# Nanobody mutations at the surface of an MpsC domain

## The starting design

The target is the Na+-translocating membrane potential-generating system MpsC domain-containing protein of a Tissierellia bacterium, possibly a single domain of it. The binder is a 126-residue nanobody. All structures and effects here are expected from structure prediction, not measured, and may not reflect real binding.

Target sequence: MKRREREKYKARKIIDELTGYLLRNNIKKLSIYLEIEEDRINISLWGQLTCTIPDLEDVIKLMNAKRVPEMEEYYEHLLGSGINANDMNLLGAMVDEASYELKEDRLEVRVTRFI

Starting nanobody: QVQLVESGGGLVQAGDSLRLSCAASGRISRLAIMGWFRQALGKEREFVAVITGSDGSTYYTDSVKGRFTISRDNAKNTVYLQMNSLKPEDTAVYYCARLLSFYYRNGNSPISVLYWGQGTQVTVSS

Numbering is sequential along each chain and follows no antibody scheme. The binder's CDR3 loop lies along a target strand, with Leu100, Phe102 and Tyr104 forming backbone hydrogen bonds to target Tyr100 and Leu102. CDR3 also reaches a helix bearing target Glu57, Ile60, Lys61 and Asn64. CDR1 rests across the target's strands, and CDR2 meets target Glu101 and Arg110. Each trial mutates the best design so far, called the template.

## CDR1 and CDR3 along the target's strands

Trial 1 pairs R98Y with L114N in CDR3. If these mutations were made, binding would be expected to suffer severely. In the template, binder Arg98 forms a salt bridge with target Glu97, and binder Leu114 packs against target Asn64. Tyrosine lacks the charge and asparagine the nonpolar surface, so either could explain why the variant has no reliable placement on the target.

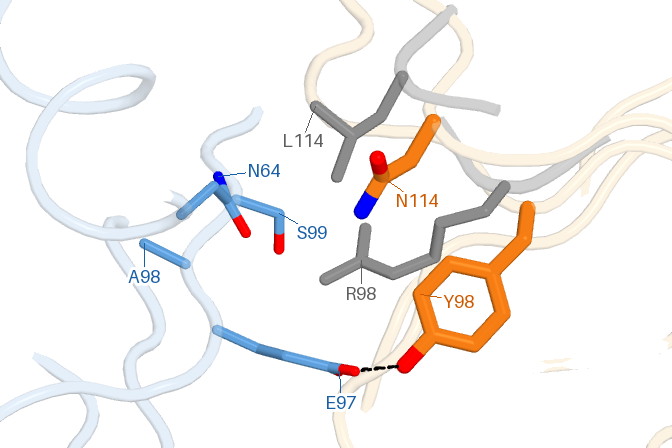
R98Y and L114N near target Asn64, Glu97, Ala98 and Ser99, with old side chains gray, new ones orange and target residues blue. In every panel, a dashed line is a polar contact in that particular model; the text goes by what most predictions agree on, which may be fewer bonds.

Trial 2 tests R27Y in CDR1 and Y115E in CDR3, and the computed verdict is a loss. Binder Arg27 lies against target Phe114 and hydrogen-bonds to the backbone of target Asp39 and Ile115, while binder Tyr115 has no steady contact. The variant's position is uncertain. Tyrosine probably cannot replace arginine's several hydrogen-bond donors, although the new glutamate may also be unwelcome near this acidic surface.

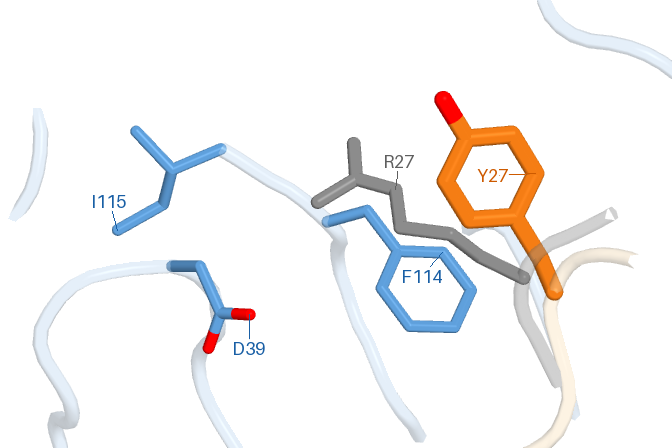
R27Y beside target Asp39, Phe114 and Ile115.

Trial 3 combines I28N in CDR1 with S101I in CDR3. Predicted binding strength is far below the template's. Binder Ile28 hydrogen-bonds through its backbone to target Arg40, and binder Ser101 sits against target Tyr100. No dependable complex emerges to explain the drop, though a branched isoleucine may crowd the paired strands.

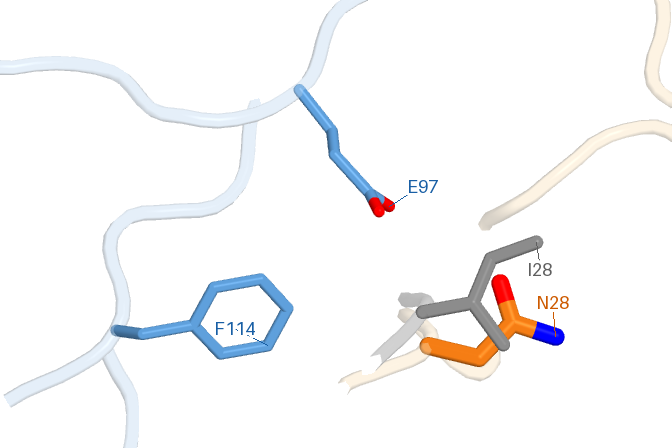
I28N with target Glu97 and Phe114.

Trial 4 introduces I28W in CDR1 and Y103V in CDR3. As a result, predicted affinity increases. Binder Trp28 keeps the backbone bond to target Arg40. Binder Val103 packs against target Tyr100 and Leu102, where the tyrosine reached only Leu102. Elsewhere, binder Tyr59 meets target Lys103, binder Arg98 packs against target Glu97, and binder Tyr104 adds a backbone bond to target Glu104. Valine's preference for strands may help, but the two effects cannot be separated. Both mutations enter the template.

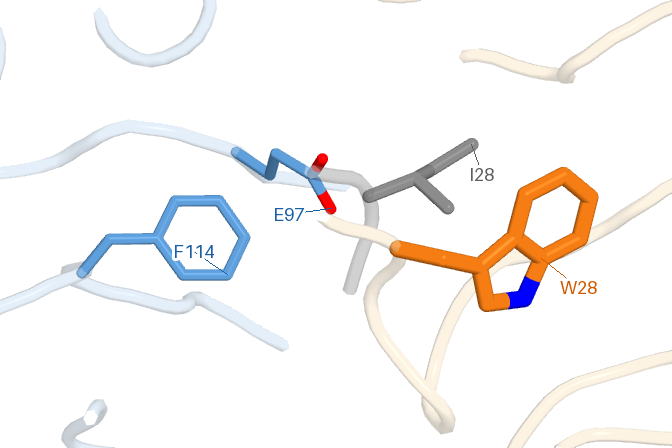
I28W with target Glu97 and Phe114.

## CDR3 at the helix and CDR1 on the sheet

Trial 5 makes N106S and S112I in CDR3. Relative to the template, this variant is predicted to bind worse. Binder Asn106 only grazes target Glu104, and serine there has no steady partner. Binder Ser112 hydrogen-bonds to target Glu57, whereas isoleucine merely rests against it, a likely poor match for a carboxylate. Binder Leu100 trades its contact with Glu57 for one with target Tyr100, and binder Tyr59 leaves target Lys103.

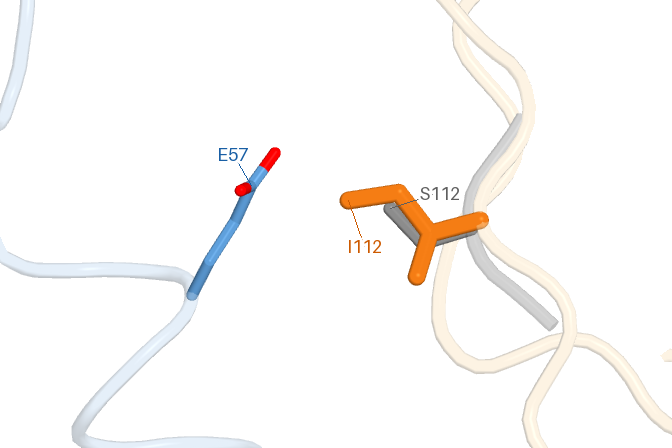
S112I beside target Glu57.

Trial 6 brings together L31F in CDR1 with F102S and R105Y in CDR3. Their modelled effect is to leave binding about as it is. Binder Leu31 covers target Asn42 and Arg110, and phenylalanine extends this to target Ile43 and Val111. Binder Tyr105 packs against target Leu102, where arginine only brushed target Glu104. However, binder Ser102 loses the backbone bonds to target Tyr100 and Leu102, and the salt bridge from binder Arg30 to target Glu37 disappears. Gains and losses may cancel, and the template stands.

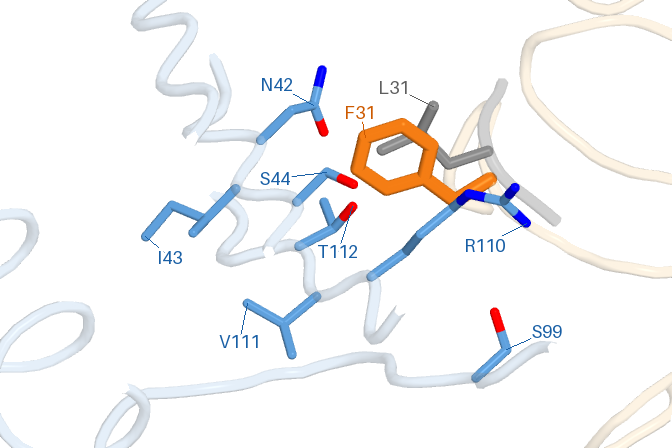
L31F among target Asn42, Ile43, Arg110, Val111 and their neighbours.

Trial 7 joins R98N and S101I in CDR3. With these mutations, binding would be expected to weaken greatly. Asparagine cannot reproduce binder Arg98's salt bridge with target Glu97, and isoleucine again adds bulk beside target Tyr100. The variant finds no convincing orientation. Both positions also changed in earlier large losses, always with a partner, so both remain suspects.

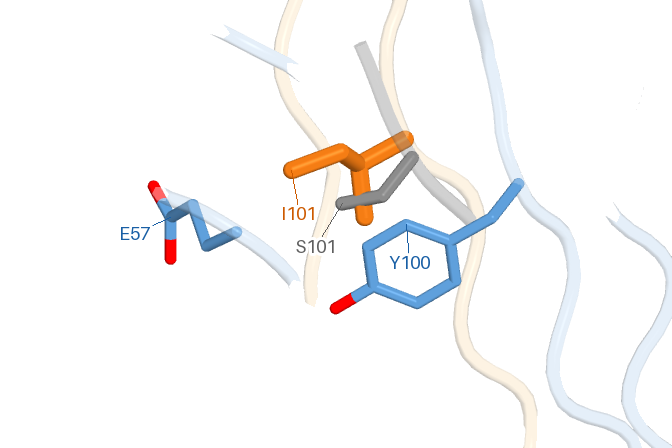
S101I near target Glu57 and Tyr100.

Trial 8 pairs N106L with S112I, and the prediction is a loss. Binder Leu106 gives up asparagine's marginal touch on target Glu104, and binder Ile112 again replaces the hydrogen bond to target Glu57 with packing. Binder Leu100 also loses Glu57, and binder Arg27 its bond to target Asp39. The same outcome with two different residues at 106 points toward S112I.

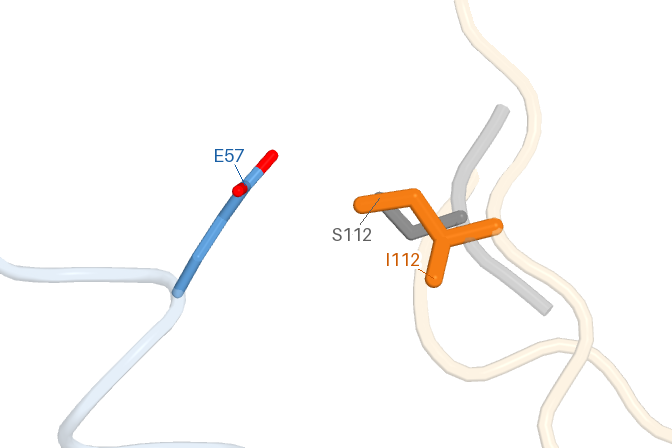
S112I against target Glu57.

Trial 9 combines L31N in CDR1 with S112V in CDR3. Computed binding strength is much lower than the template's, and the complex cannot be placed with confidence. Valine has no hydroxyl for target Glu57, and asparagine offers less nonpolar surface to target Asn42 and Arg110. Since the Ile112 variants stay docked, the polar residue at binder position 31 plausibly adds to the damage.

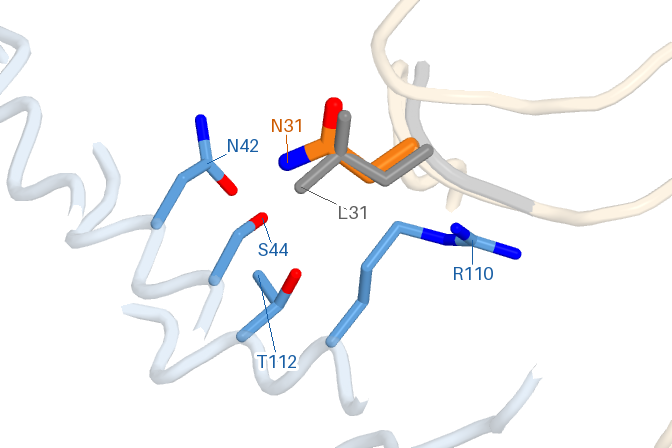
L31N near target Asn42, Ser44, Arg110 and Thr112.

## CDR2 and the paired strand around target Glu101

Trial 10 introduces T52Y in CDR2 and L100M in CDR3. Predicted affinity decreases as a result. Binder Tyr52 packs against target Glu101 as threonine does. Binder Met100 keeps leucine's contacts with target Glu57, Ile60 and Lys61 and its backbone bond to target Tyr100. These unchanged contacts do not explain the drop. The loss of packing between binder Tyr59 and target Lys103, and between binder Arg98 and target Glu97, suggests a small shift in fit.

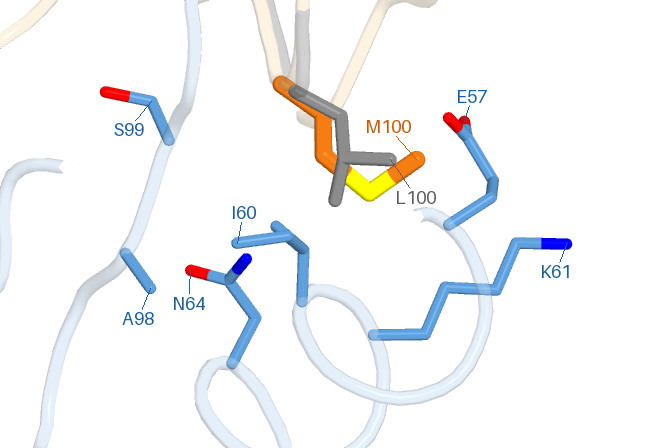
L100M near target Glu57, Ile60, Lys61 and Asn64.

Trial 11 makes F102I and N106S in CDR3. Compared with the template, this variant is predicted to bind better. Binder Ile102 keeps phenylalanine's backbone bonds to target Tyr100 and Leu102 and adds packing against target Glu101. Binder Ser106 drops the faint contact with target Glu104. Binder Ser101 now hydrogen-bonds to target Glu57, while binder Tyr104 packs against and hydrogen-bonds to Glu101, giving up its backbone bond to Glu104. A strand-favoring isoleucine may seat the loop better, though its effect is not isolated. Both mutations are carried forward.

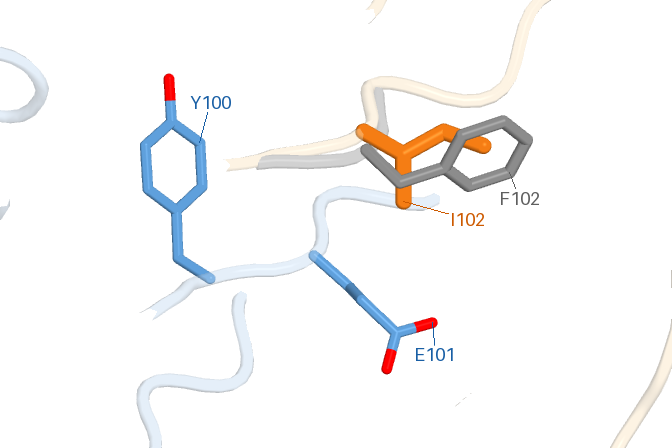
F102I beside target Tyr100 and Glu101.

Trial 12 applies T52S and S54G in CDR2 and V103I in CDR3. Their modelled effect is to strengthen binding. Binder Ser52 hydrogen-bonds to target Glu101, which threonine only packs against. Binder Gly54 gives up serine's hydrogen bond to target Arg110 and lies lightly against the target, while binder Ile103 keeps valine's contact with target Leu102. Smaller CDR2 residues may let a hydroxyl reach the carboxylate, but credit belongs to the set. All three join the template.

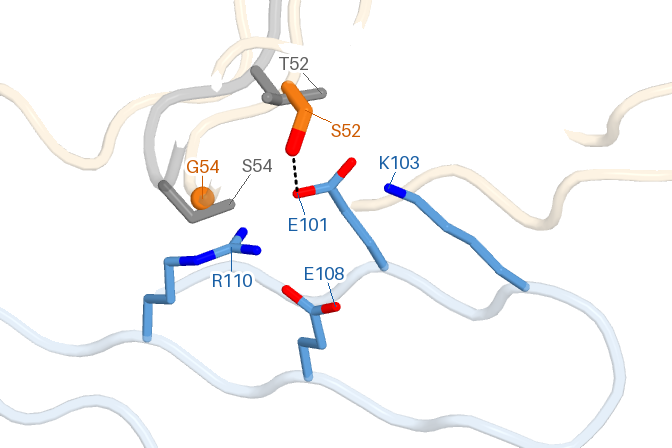
T52S and S54G near target Glu101, Lys103, Glu108 and Arg110.

## The helix face and the interface rim

Trial 13 pairs L100I with S101G in CDR3. Making these mutations would be expected to compromise binding. Binder Ile100 keeps the backbone bond and its contacts with target Ile60 and Lys61, but exchanges target Glu57 for target Tyr100. Binder Gly101 loses serine's hydrogen bond to Glu57 and most of its contact with Tyr100. Withdrawal of both residues from Glu57 is a plausible cause.

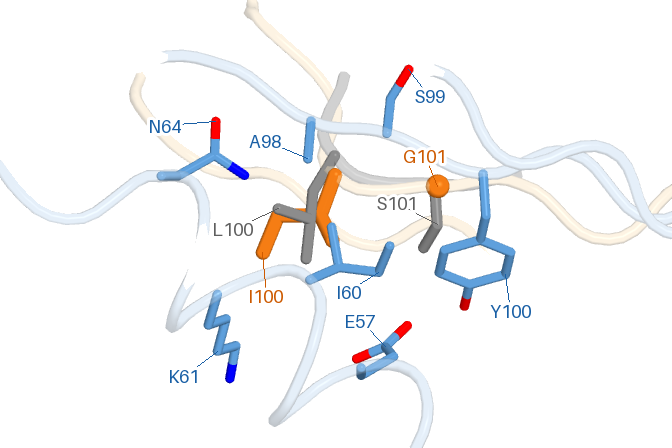
L100I and S101G near target Glu57, Ile60, Lys61 and Tyr100.

Trial 14 tests L100G and L114I in CDR3, and the computed result is a loss. Binder Ile114 packs against target Asn64 as leucine does. Binder Gly100 retains the backbone bond to target Tyr100 but has no side chain for target Glu57, Ile60 and Lys61. Strand pairing alone appears not to compensate for that missing contact with the helix.

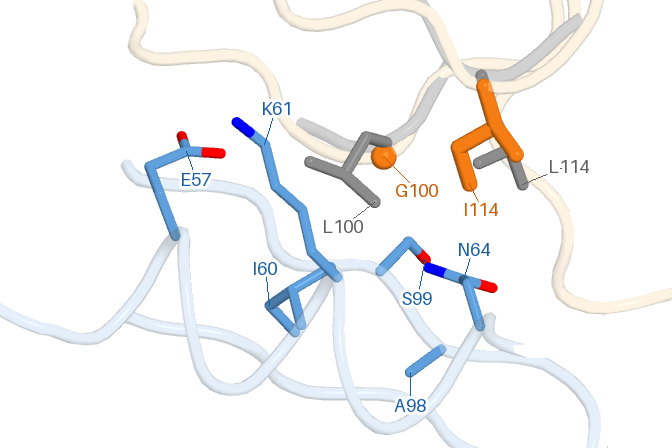
L100G and L114I near target Glu57, Ile60, Lys61 and Asn64.

Trial 15 combines R30S in CDR1 with S109I in CDR3. Predicted binding strength is about level with the template's. Binder Arg30, which in this template forms a salt bridge with target Glu35, becomes a serine that only skims target Arg40 and Asn42. Binder position 109 has no steady contact before or after. The salt bridge seems dispensable, and the template is unchanged.

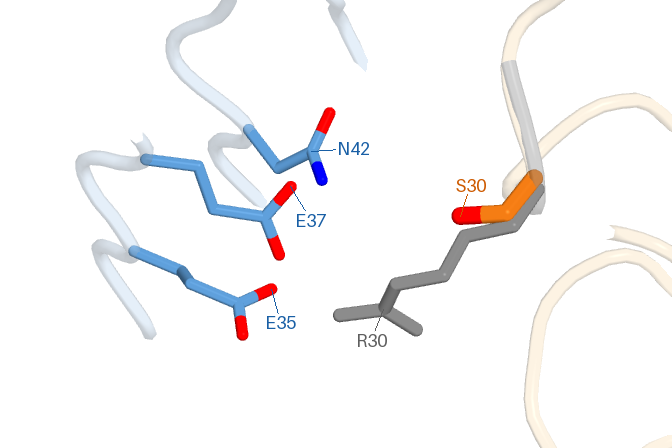
R30S near target Glu35, Glu37 and Asn42.

## The final design

The best design is the template from trial 12, which differs from the start by I28W, T52S, S54G, F102I, Y103I and N106S. Its interface is confidently modelled, and it is predicted to bind far better than the starting nanobody.

Final nanobody: QVQLVESGGGLVQAGDSLRLSCAASGRWSRLAIMGWFRQALGKEREFVAVISGGDGSTYYTDSVKGRFTISRDNAKNTVYLQMNSLKPEDTAVYYCARLLSIIYRSGNSPISVLYWGQGTQVTVSS

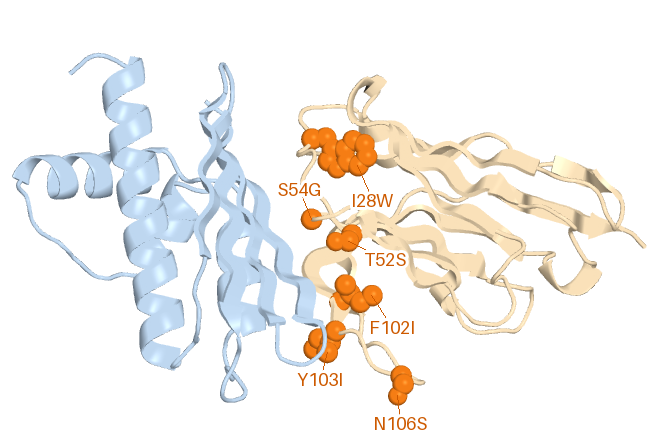
The final complex, with the target pale blue, the binder pale orange and side chains that differ from the start as orange spheres.

## What the target wants from a binder

Because every trial changes several residues, these preferences are inferences. The predictions favor a CDR3 that pairs with the backbone of target Tyr100 and Leu102 through binder positions 100, 102 and 104. They favor branched nonpolar residues at binder 102 and 103, and leucine at binder 100 to cover the helix around target Ile60.

The target's glutamates appear to want polar partners: binder Arg98 for Glu97, binder Ser101 and Ser112 for Glu57, and binder Ser52 and Tyr104 for Glu101. On the binder, the predictions also favor keeping Arg27, Trp28, Gly54, Leu114 and a nonpolar residue at 31, while 30 and 109 look tolerant.

The changes to avoid are removing the charge at binder 98, replacing the serines that face target Glu57, altering binder Leu100, and putting asparagine in place of the nonpolar residues at binder 28, 31 or 114.